# Interface Edits in a Minibinder Against the Ribonuclease P Protein Component

The target is the ribonuclease P protein component from unclassified Spirochaetota.

Target sequence: MKRVYSLKGKKSYSKVFVKGRKKKGKGVVVFVLKDNTIEETDNQGNIKKIKVGISISKKIGKANKRNLLKRRVRSICHELLNDMNDGLSVIVKPYPESLYMSYSELKSDIEGLFRYTGVINEKS

Starting minibinder sequence: DKKLRNRVAELGRELASLYNQLGLDGKEMVRTAASDMEEFGFDDTEKINVLEYTIEEAKKAIVRLRNQ

Modelled complex:
Amino acid sequence: MKRVYSLKGKKSYSKVFVKGRKKKGKGVVVFVLKDNTIEETDNQGNIKKIKVGISISKKIGKANKRNLLKRRVRSICHELLNDMNDGLSVIVKPYPESLYMSYSELKSDIEGLFRYTGVINEKS
Amino acid sequence: DKKLRNRVAELGRELASLYNQLGLDGKEMVRTAASDMEEFGFDDTEKINVLEYTIEEAKKAIVRLRNQ
Repeated sequence: MKRVYSLKGKKSYSKVFVKGRKKKGKGVVVFVLKDNTIEETDNQGNIKKIKVGISISKKIGKANKRNLLKRRVRSICHELLNDMNDGLSVIVKPYPESLYMSYSELKSDIEGLFRYTGVINEKS
Repeated sequence: DKKLRNRVAELGRELASLYNQLGLDGKEMVRTAASDMEEFGFDDTEKINVLEYTIEEAKKAIVRLRNQ
């Protein structure tokens, strides 16, 4: 059964933007909202989900640049999925500066923000 | 787009009025919200969506207050 879902709908995004914790990085801002009402039964009866959304402003550029950036951010989030905590709604919102970052720089930025905001656990 | 910017302004005024009804400083609340959205790179369409959501939440709060 799938643990990770896309965040969908204008109201869901707006709720996270308004009520969530937020932190700016070098190339993106991350918004995180705790949502303990997300339940889906796993093999042993515990429900664990996370919802991830990507919000790209029209200010970023033309559709082809926005689509490329969306694919890169989605790929980075996919690489981090196993480390993410459950019961969260998360939005990654890139700045134009992200167009000039390498994939590894963008991943490092996102991962650092995920640790700061609690999407993934801090490592010592 | 001028139409989108005018719509943002209209929604901002509506929200300020609702905040005033809740006993808050509506003008300052909206100014702070607008400053935050600009800092986080929201375009006018995104601002409209956020403002519409926030207006609905404020209306619910007013209804709850009246029913006490």

All structures and binding effects described here are predicted by computation, not measured.

## Helices 2 and 3 and the connecting loop

The first candidate combines Glu46→Asp and Glu57→Leu in binder helix 3. Glu46 hydrogen-bonds to target Ser55, rests against target Ser57 and forms a salt bridge with target Lys93, while Glu57 pairs with target Lys19. The candidate underperforms the starting design in silico. Asp46 keeps only the salt bridge, and Leu57 scarcely reaches the lysine. Aspartate is probably too short for the serines, although either edit could be responsible.

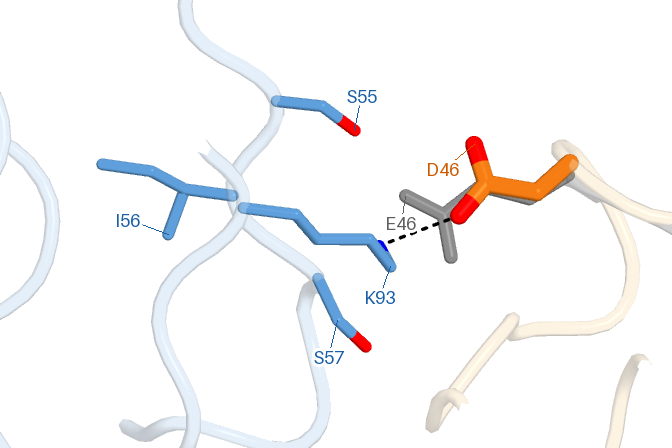
Glu46→Asp, with the old side chain in gray, the new one in orange, and target Ser55, Ser57 and Lys93 in blue. Throughout, dashed lines are the polar contacts of just the one model drawn; the text counts only contacts that most of the models share.

Glu39→Ala and Phe40→Val shrink neighbouring binder residues. Glu39 forms a salt bridge with target Lys24, and Phe40, in the loop, lies against target Lys22, Lys24, Val29 and Phe31. Predicted binding is essentially unchanged, and the starting design stays. The salt bridge disappears, but Val40 keeps the ring's partners except Lys24, suggesting that a smaller hydrophobic group suffices.

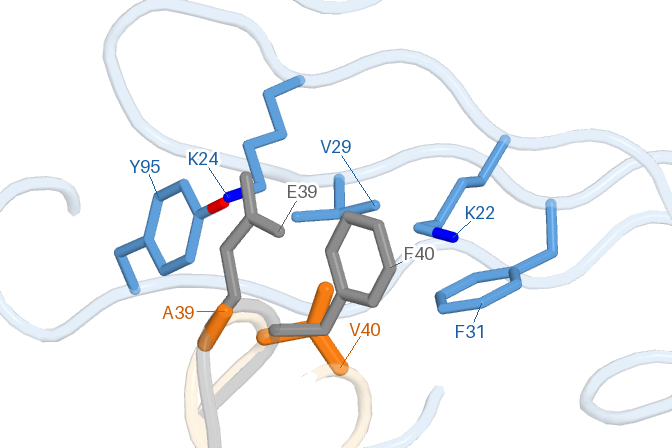
Phe40→Val and Glu39→Ala beside target Lys22, Lys24, Val29, Phe31 and Tyr95.

Ala34→Leu and Asp36→Arg alter helix 2 positions that have no stable target contact. Predicted binding is improved, and this candidate becomes the best design so far. Neither new residue engages the target consistently, so contacts do not explain the gain.

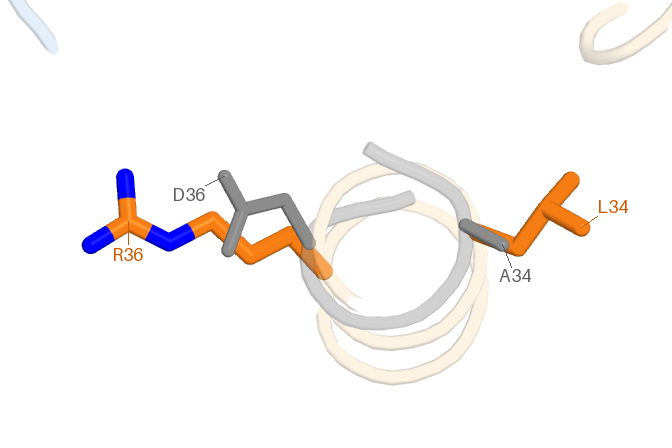
Asp36→Arg and Ala34→Leu, with no target residue near enough to draw.

Phe42→Tyr adds a hydroxyl to a loop residue that lies against target Phe17, Phe31 and Lys93 and makes a backbone hydrogen bond to target Lys59. The candidate is predicted to bind far worse. Tyr42 retains these contacts, but binder Gly41 loses its backbone hydrogen bond to target Ser57, and binder Lys60 approaches the like-charged target Lys11. The hydroxyl may be hard to accommodate without shifting the binder.

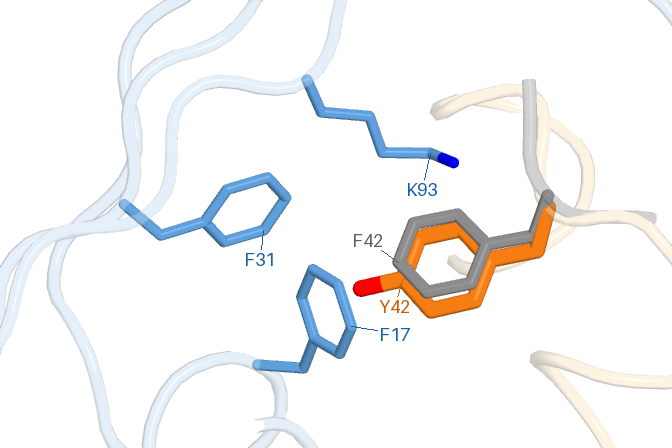
Phe42→Tyr among target Phe17, Phe31 and Lys93.

The next candidate pairs Glu28→Arg, at a position without steady contacts, with Glu46→Gln, at the residue facing target Ser55, Ser57 and Lys93. It outperforms the best design so far in silico, and both edits are kept. Gln46 preserves the serine contacts and hydrogen-bonds to Lys93, which also gains a bond to the backbone of binder Gly41. Reach may therefore matter more than charge at position 46, though the gain cannot be assigned to either edit.

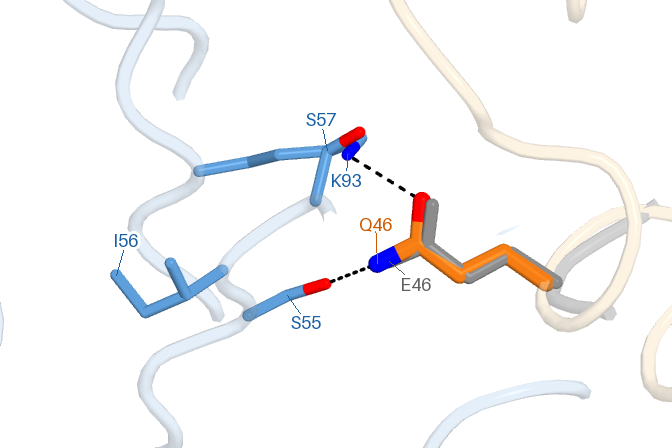
Glu46→Gln facing target Ser55, Ser57 and Lys93.

Leu24→Glu places an acid at a helix 2 position with no lasting target contact. The edit is expected to help and is carried forward. Glu24 also finds no partner, but binder Met29 and Ala33 now meet target Val18, and binder Arg36 bonds to the backbone of target Phe17. Salt bridges from binder Glu38 and Glu39 are lost. The benefit seems indirect, perhaps a repositioning of helix 2 on this lysine-rich target.

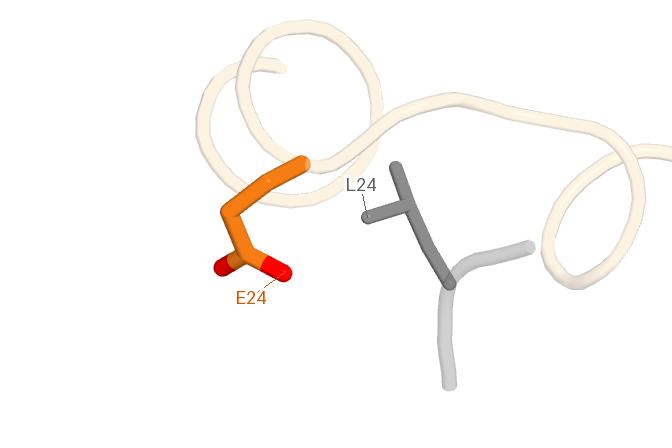
Leu24→Glu, with the old binder laid onto the new pose and no target residue close enough to draw.

Phe42→Gly removes the ring that sits against target Phe17 and Lys93. Predicted binding is reduced. Gly42 only grazes target Ser57 and Lys59, and binder Gly41 loses its bond to Ser57. Glycine probably leaves the nonpolar patch uncovered and loosens the loop.

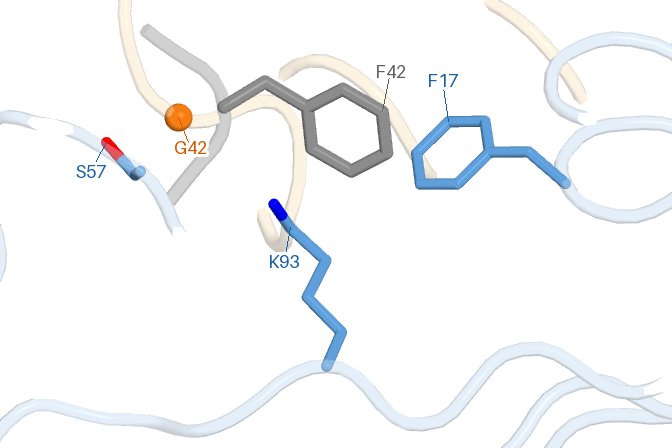
Phe42→Gly near target Phe17, Ser57 and Lys93.

## The target helix around Val18 and the adjoining loop site

Thr54→Val replaces a hydroxyl with a methyl on a helix 3 residue at the fringe of target Val18. Predicted binding stays about level, and the edit is not kept. Val54 is equally peripheral, probably too distant for added hydrophobicity to count.

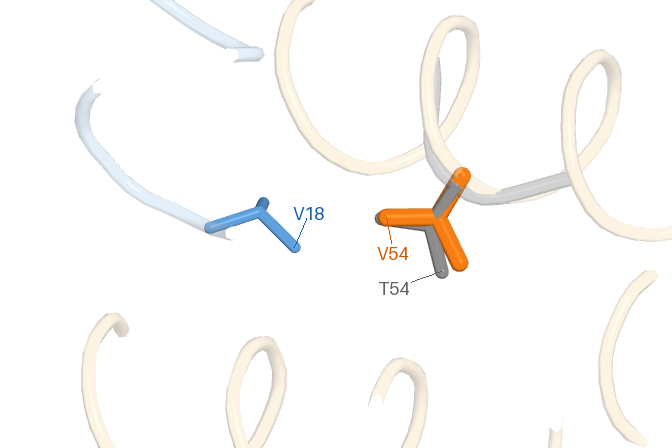
Thr54→Val beside target Val18.

Phe42→Tyr is next combined with Tyr53→Asp. Binder Phe42 contacts target Phe17, Lys93 and Lys59, while binder Tyr53 covers target Ser14, Lys15 and Val18. The candidate underperforms by a wide margin in silico. No reliable bound arrangement emerges, so its contacts cannot be interpreted. Tyr42 is already costly alone, and putting a short acid beside a valine may add to the damage.

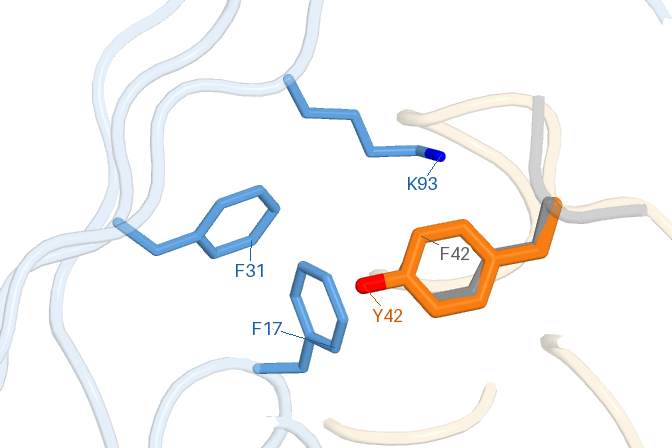
Phe42→Tyr, with the variant laid onto the earlier design's pose beside target Phe17, Phe31 and Lys93.

Asn49→Ser and Tyr53→Arg both face the target helix. Asn49 touches target Lys10 and makes a backbone hydrogen bond to target Ser14, next to the patch under Tyr53. Predicted binding is greatly reduced. Ser49 has only marginal contact, whereas Arg53 keeps the tyrosine's partners and hydrogen-bonds to Ser14 and the backbone of target Lys11. However, binder Glu56 loses its salt bridge to Lys11. Positive charge among lysines and the lost Asn49 contacts are both plausible causes.

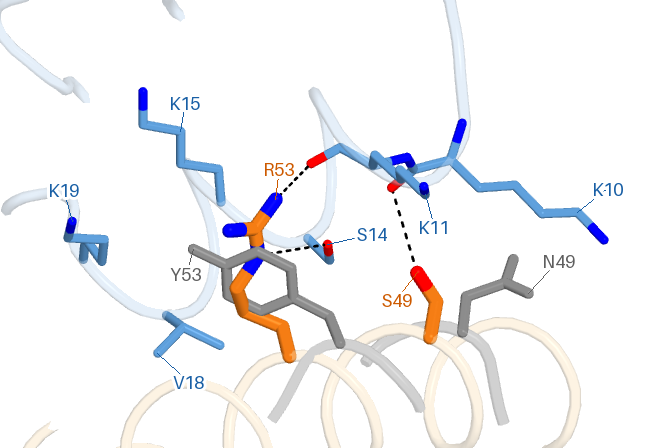
Tyr53→Arg and Asn49→Ser along target Lys10, Lys11, Ser14, Lys15 and Val18.

In helix 2, Met29→Lys accompanies Arg36→Ser. Met29 rests on target Val18, and Arg36 lies along target Lys22 while bonding to the backbone of target Phe17 and Gly20. The pair is expected to hurt severely. Lys29 makes no stable contact, and Ser36 only brushes Lys22. Helix 2 appears to lose both a hydrophobic and a polar anchor, whose separate contributions are unresolved.

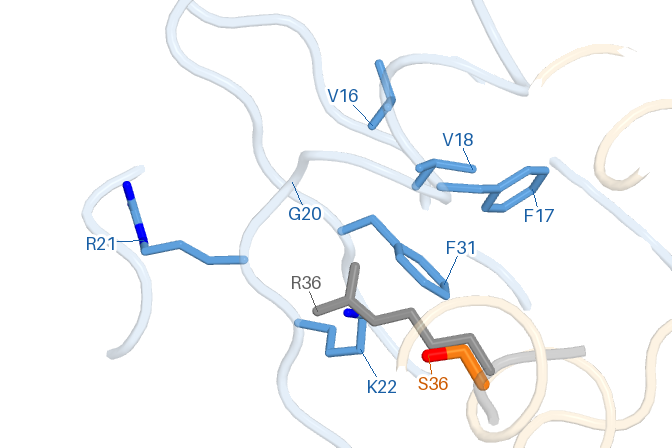
Arg36→Ser near target Phe17, Gly20 and Lys22.

Phe42→Ile and Tyr53→Asn replace the rings lying on target Phe17 and Val18, respectively. This candidate is predicted to bind worse. Ile42 still meets target Phe17 and Lys93 but lacks the backbone bond to target Lys59. Asn53 touches target Lys11 and Ser14 and gives up Lys15 and Val18. The smaller side chains probably cover these surfaces less completely.

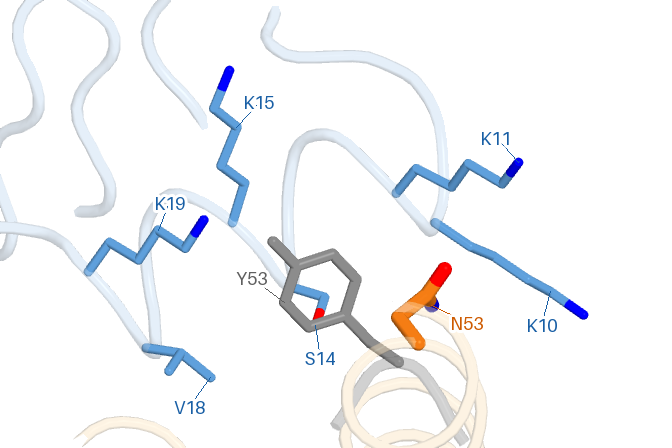
Tyr53→Asn beside target Lys11, Ser14, Lys15 and Val18.

Another candidate joins Phe42→Tyr, at the target Phe17 and Lys93 site, with Asp43→Trp. Binder Asp43 lies against target Lys58 and hydrogen-bonds to its backbone. Predicted binding falls sharply. Neither new residue holds a contact, and binder Phe40 leaves target Lys22 and Val29. The added bulk may dislodge the loop, although the tryptophan's effect cannot be separated from the tyrosine's.

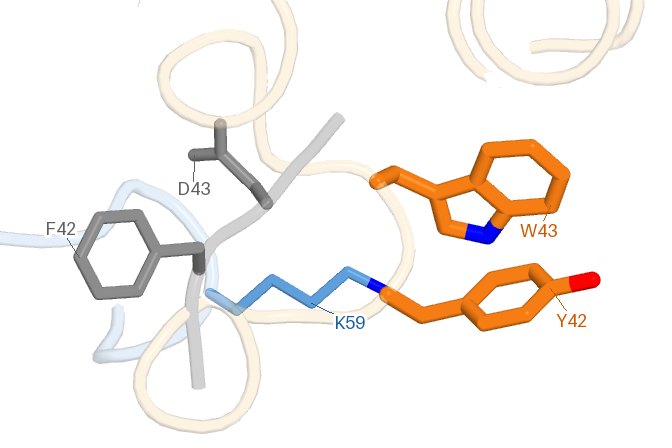
Phe42→Tyr and Asp43→Trp near target Lys59, with the old binder laid onto the new pose.

## The charged rim and neighbouring contacts

Glu57→Lys reverses the charge of the binder residue paired with target Lys19. Predicted binding is about the same, and the edit is not adopted. Lys57 has no steady partner, which suggests that the salt bridge contributes little, as is common for ion pairs exposed to water.

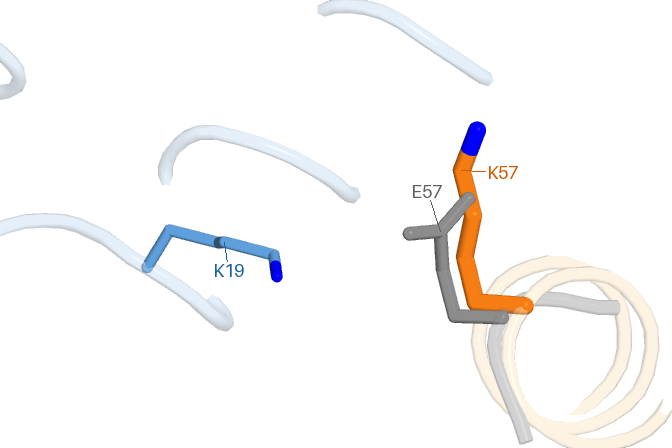
Glu57→Lys beside target Lys19.

Arg36→Ile comes with the reversion Gln46→Glu. Arg36 bonds to the target backbone at Phe17 and Gly20, and Gln46 bonds to target Ser55 and Lys93. The candidate roughly matches the best design so far in silico without replacing it. Ile36 lies against target Phe17 and Lys22, and Glu46 restores the Lys93 salt bridge. Nonpolar packing may substitute for the arginine's hydrogen bonds, or the edits may offset each other.

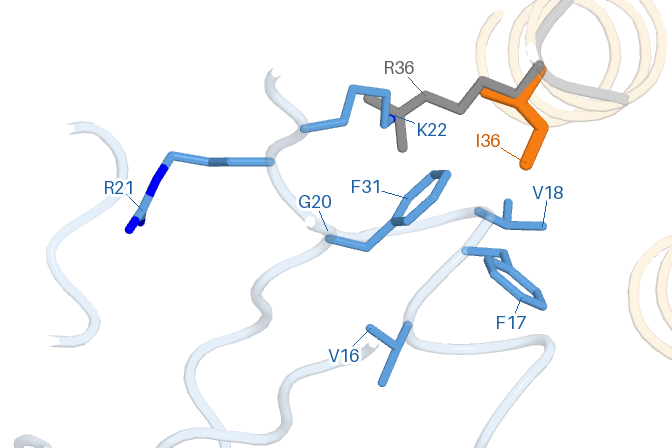
Arg36→Ile near target Phe17, Gly20 and Lys22.

Glu57→Arg puts another basic residue in place of the acid paired with target Lys19. Predicted binding hardly moves, and Glu57 stays. Arg57 sits near the lysine despite their like charges, further evidence that this position is permissive.

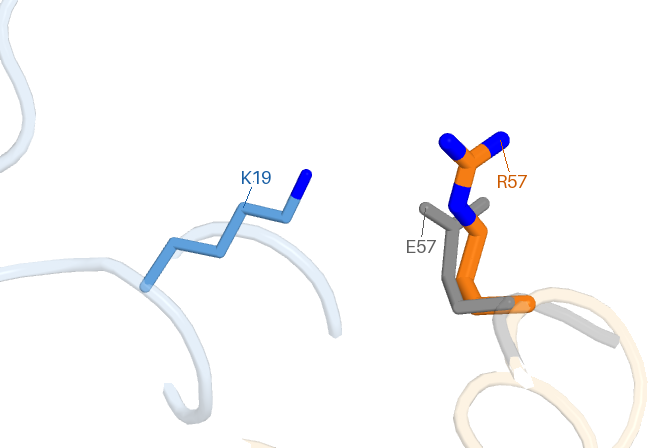
Glu57→Arg beside target Lys19.

Gly41→Leu and Glu56→Phe change a loop residue whose backbone bonds to target Ser57 and a helix 3 residue paired with target Lys11. Together they are expected to hurt. Both interactions vanish, and Leu41 settles on target Phe17 while binder Phe42 loses target Phe17 and Lys93. Leucine may crowd out its neighbour, though the missing salt bridge could also contribute.

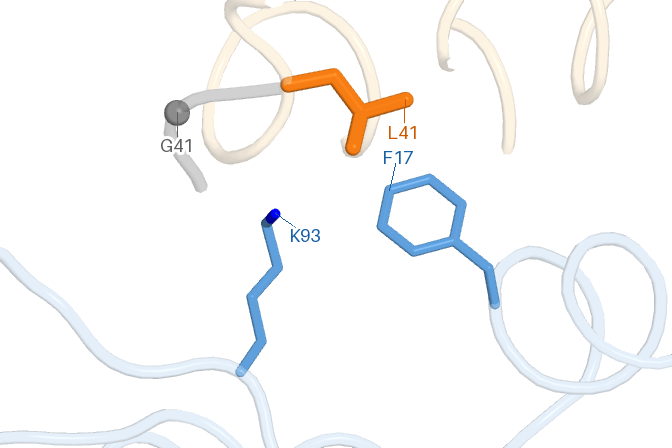
Gly41→Leu near target Phe17 and Lys93.

Thr32→Ser and Lys47→Met alter, respectively, a binder residue that skims target Val18 and one close to the like-charged target Lys59. Predicted binding is effectively unchanged, and neither edit is retained. Ser32 remains marginal and Met47 makes no stable contact, so any repulsion from Lys47 is probably minor.

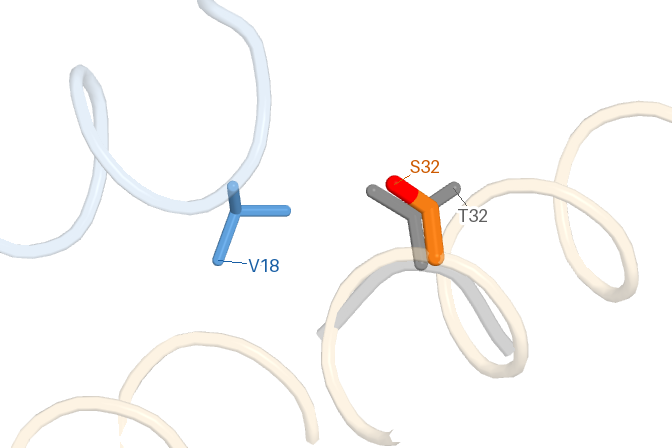
Thr32→Ser beside target Val18.

## The assembled interface

The best design overall carries Leu24→Glu, Glu28→Arg, Ala34→Leu, Asp36→Arg and Glu46→Gln, and is predicted to bind far better than the starting design, with a confidently modelled interface.

Final sequence: DKKLRNRVAELGRELASLYNQLGEDGKRMVRTALSRMEEFGFDDTQKINVLEYTIEEAKKAIVRLRNQ

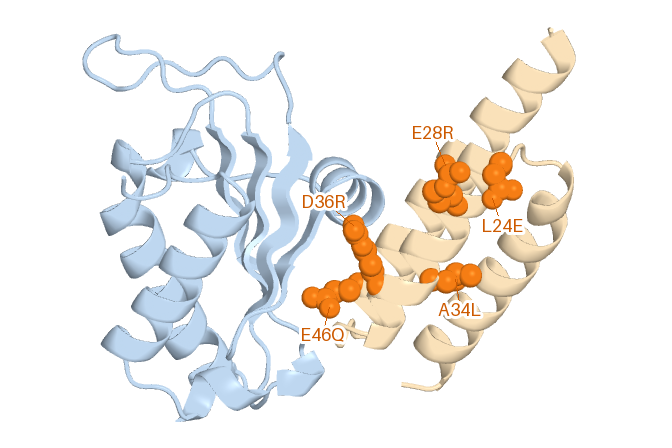
The final complex, with the target in pale blue, the binder in pale orange and side chains that differ from the start as orange spheres.

The predictions favor a binder loop with phenylalanine at position 42 against target Phe17 and Lys93, flanked by Gly41 and Asp43, which hydrogen-bond to target Ser57 and Lys58. Binder position 40 suits a hydrophobic side chain over target Val29 and Phe31. In helix 3, they favor glutamine or glutamate at 46, long enough to reach target Ser55 and Lys93, with Asn49 and Tyr53 along the target helix. In helix 2, they favor nonpolar Met29 and Ala33 against target Val18, and arginine, or possibly isoleucine, at 36. Of these positions, only 42 is edited in isolation. Binder Glu24 is also expected to help, without a direct contact.

The predictions argue against tyrosine or glycine at binder position 42. With less certainty, because the edits come in pairs, they disfavor bulk at 41 and 43, short side chains at 36, 46 and 49, lysine at 29, and charged or small polar replacements for Tyr53. The edits tried at binder positions 32, 47 and 54, and charge reversal at 57, offer no predicted gain.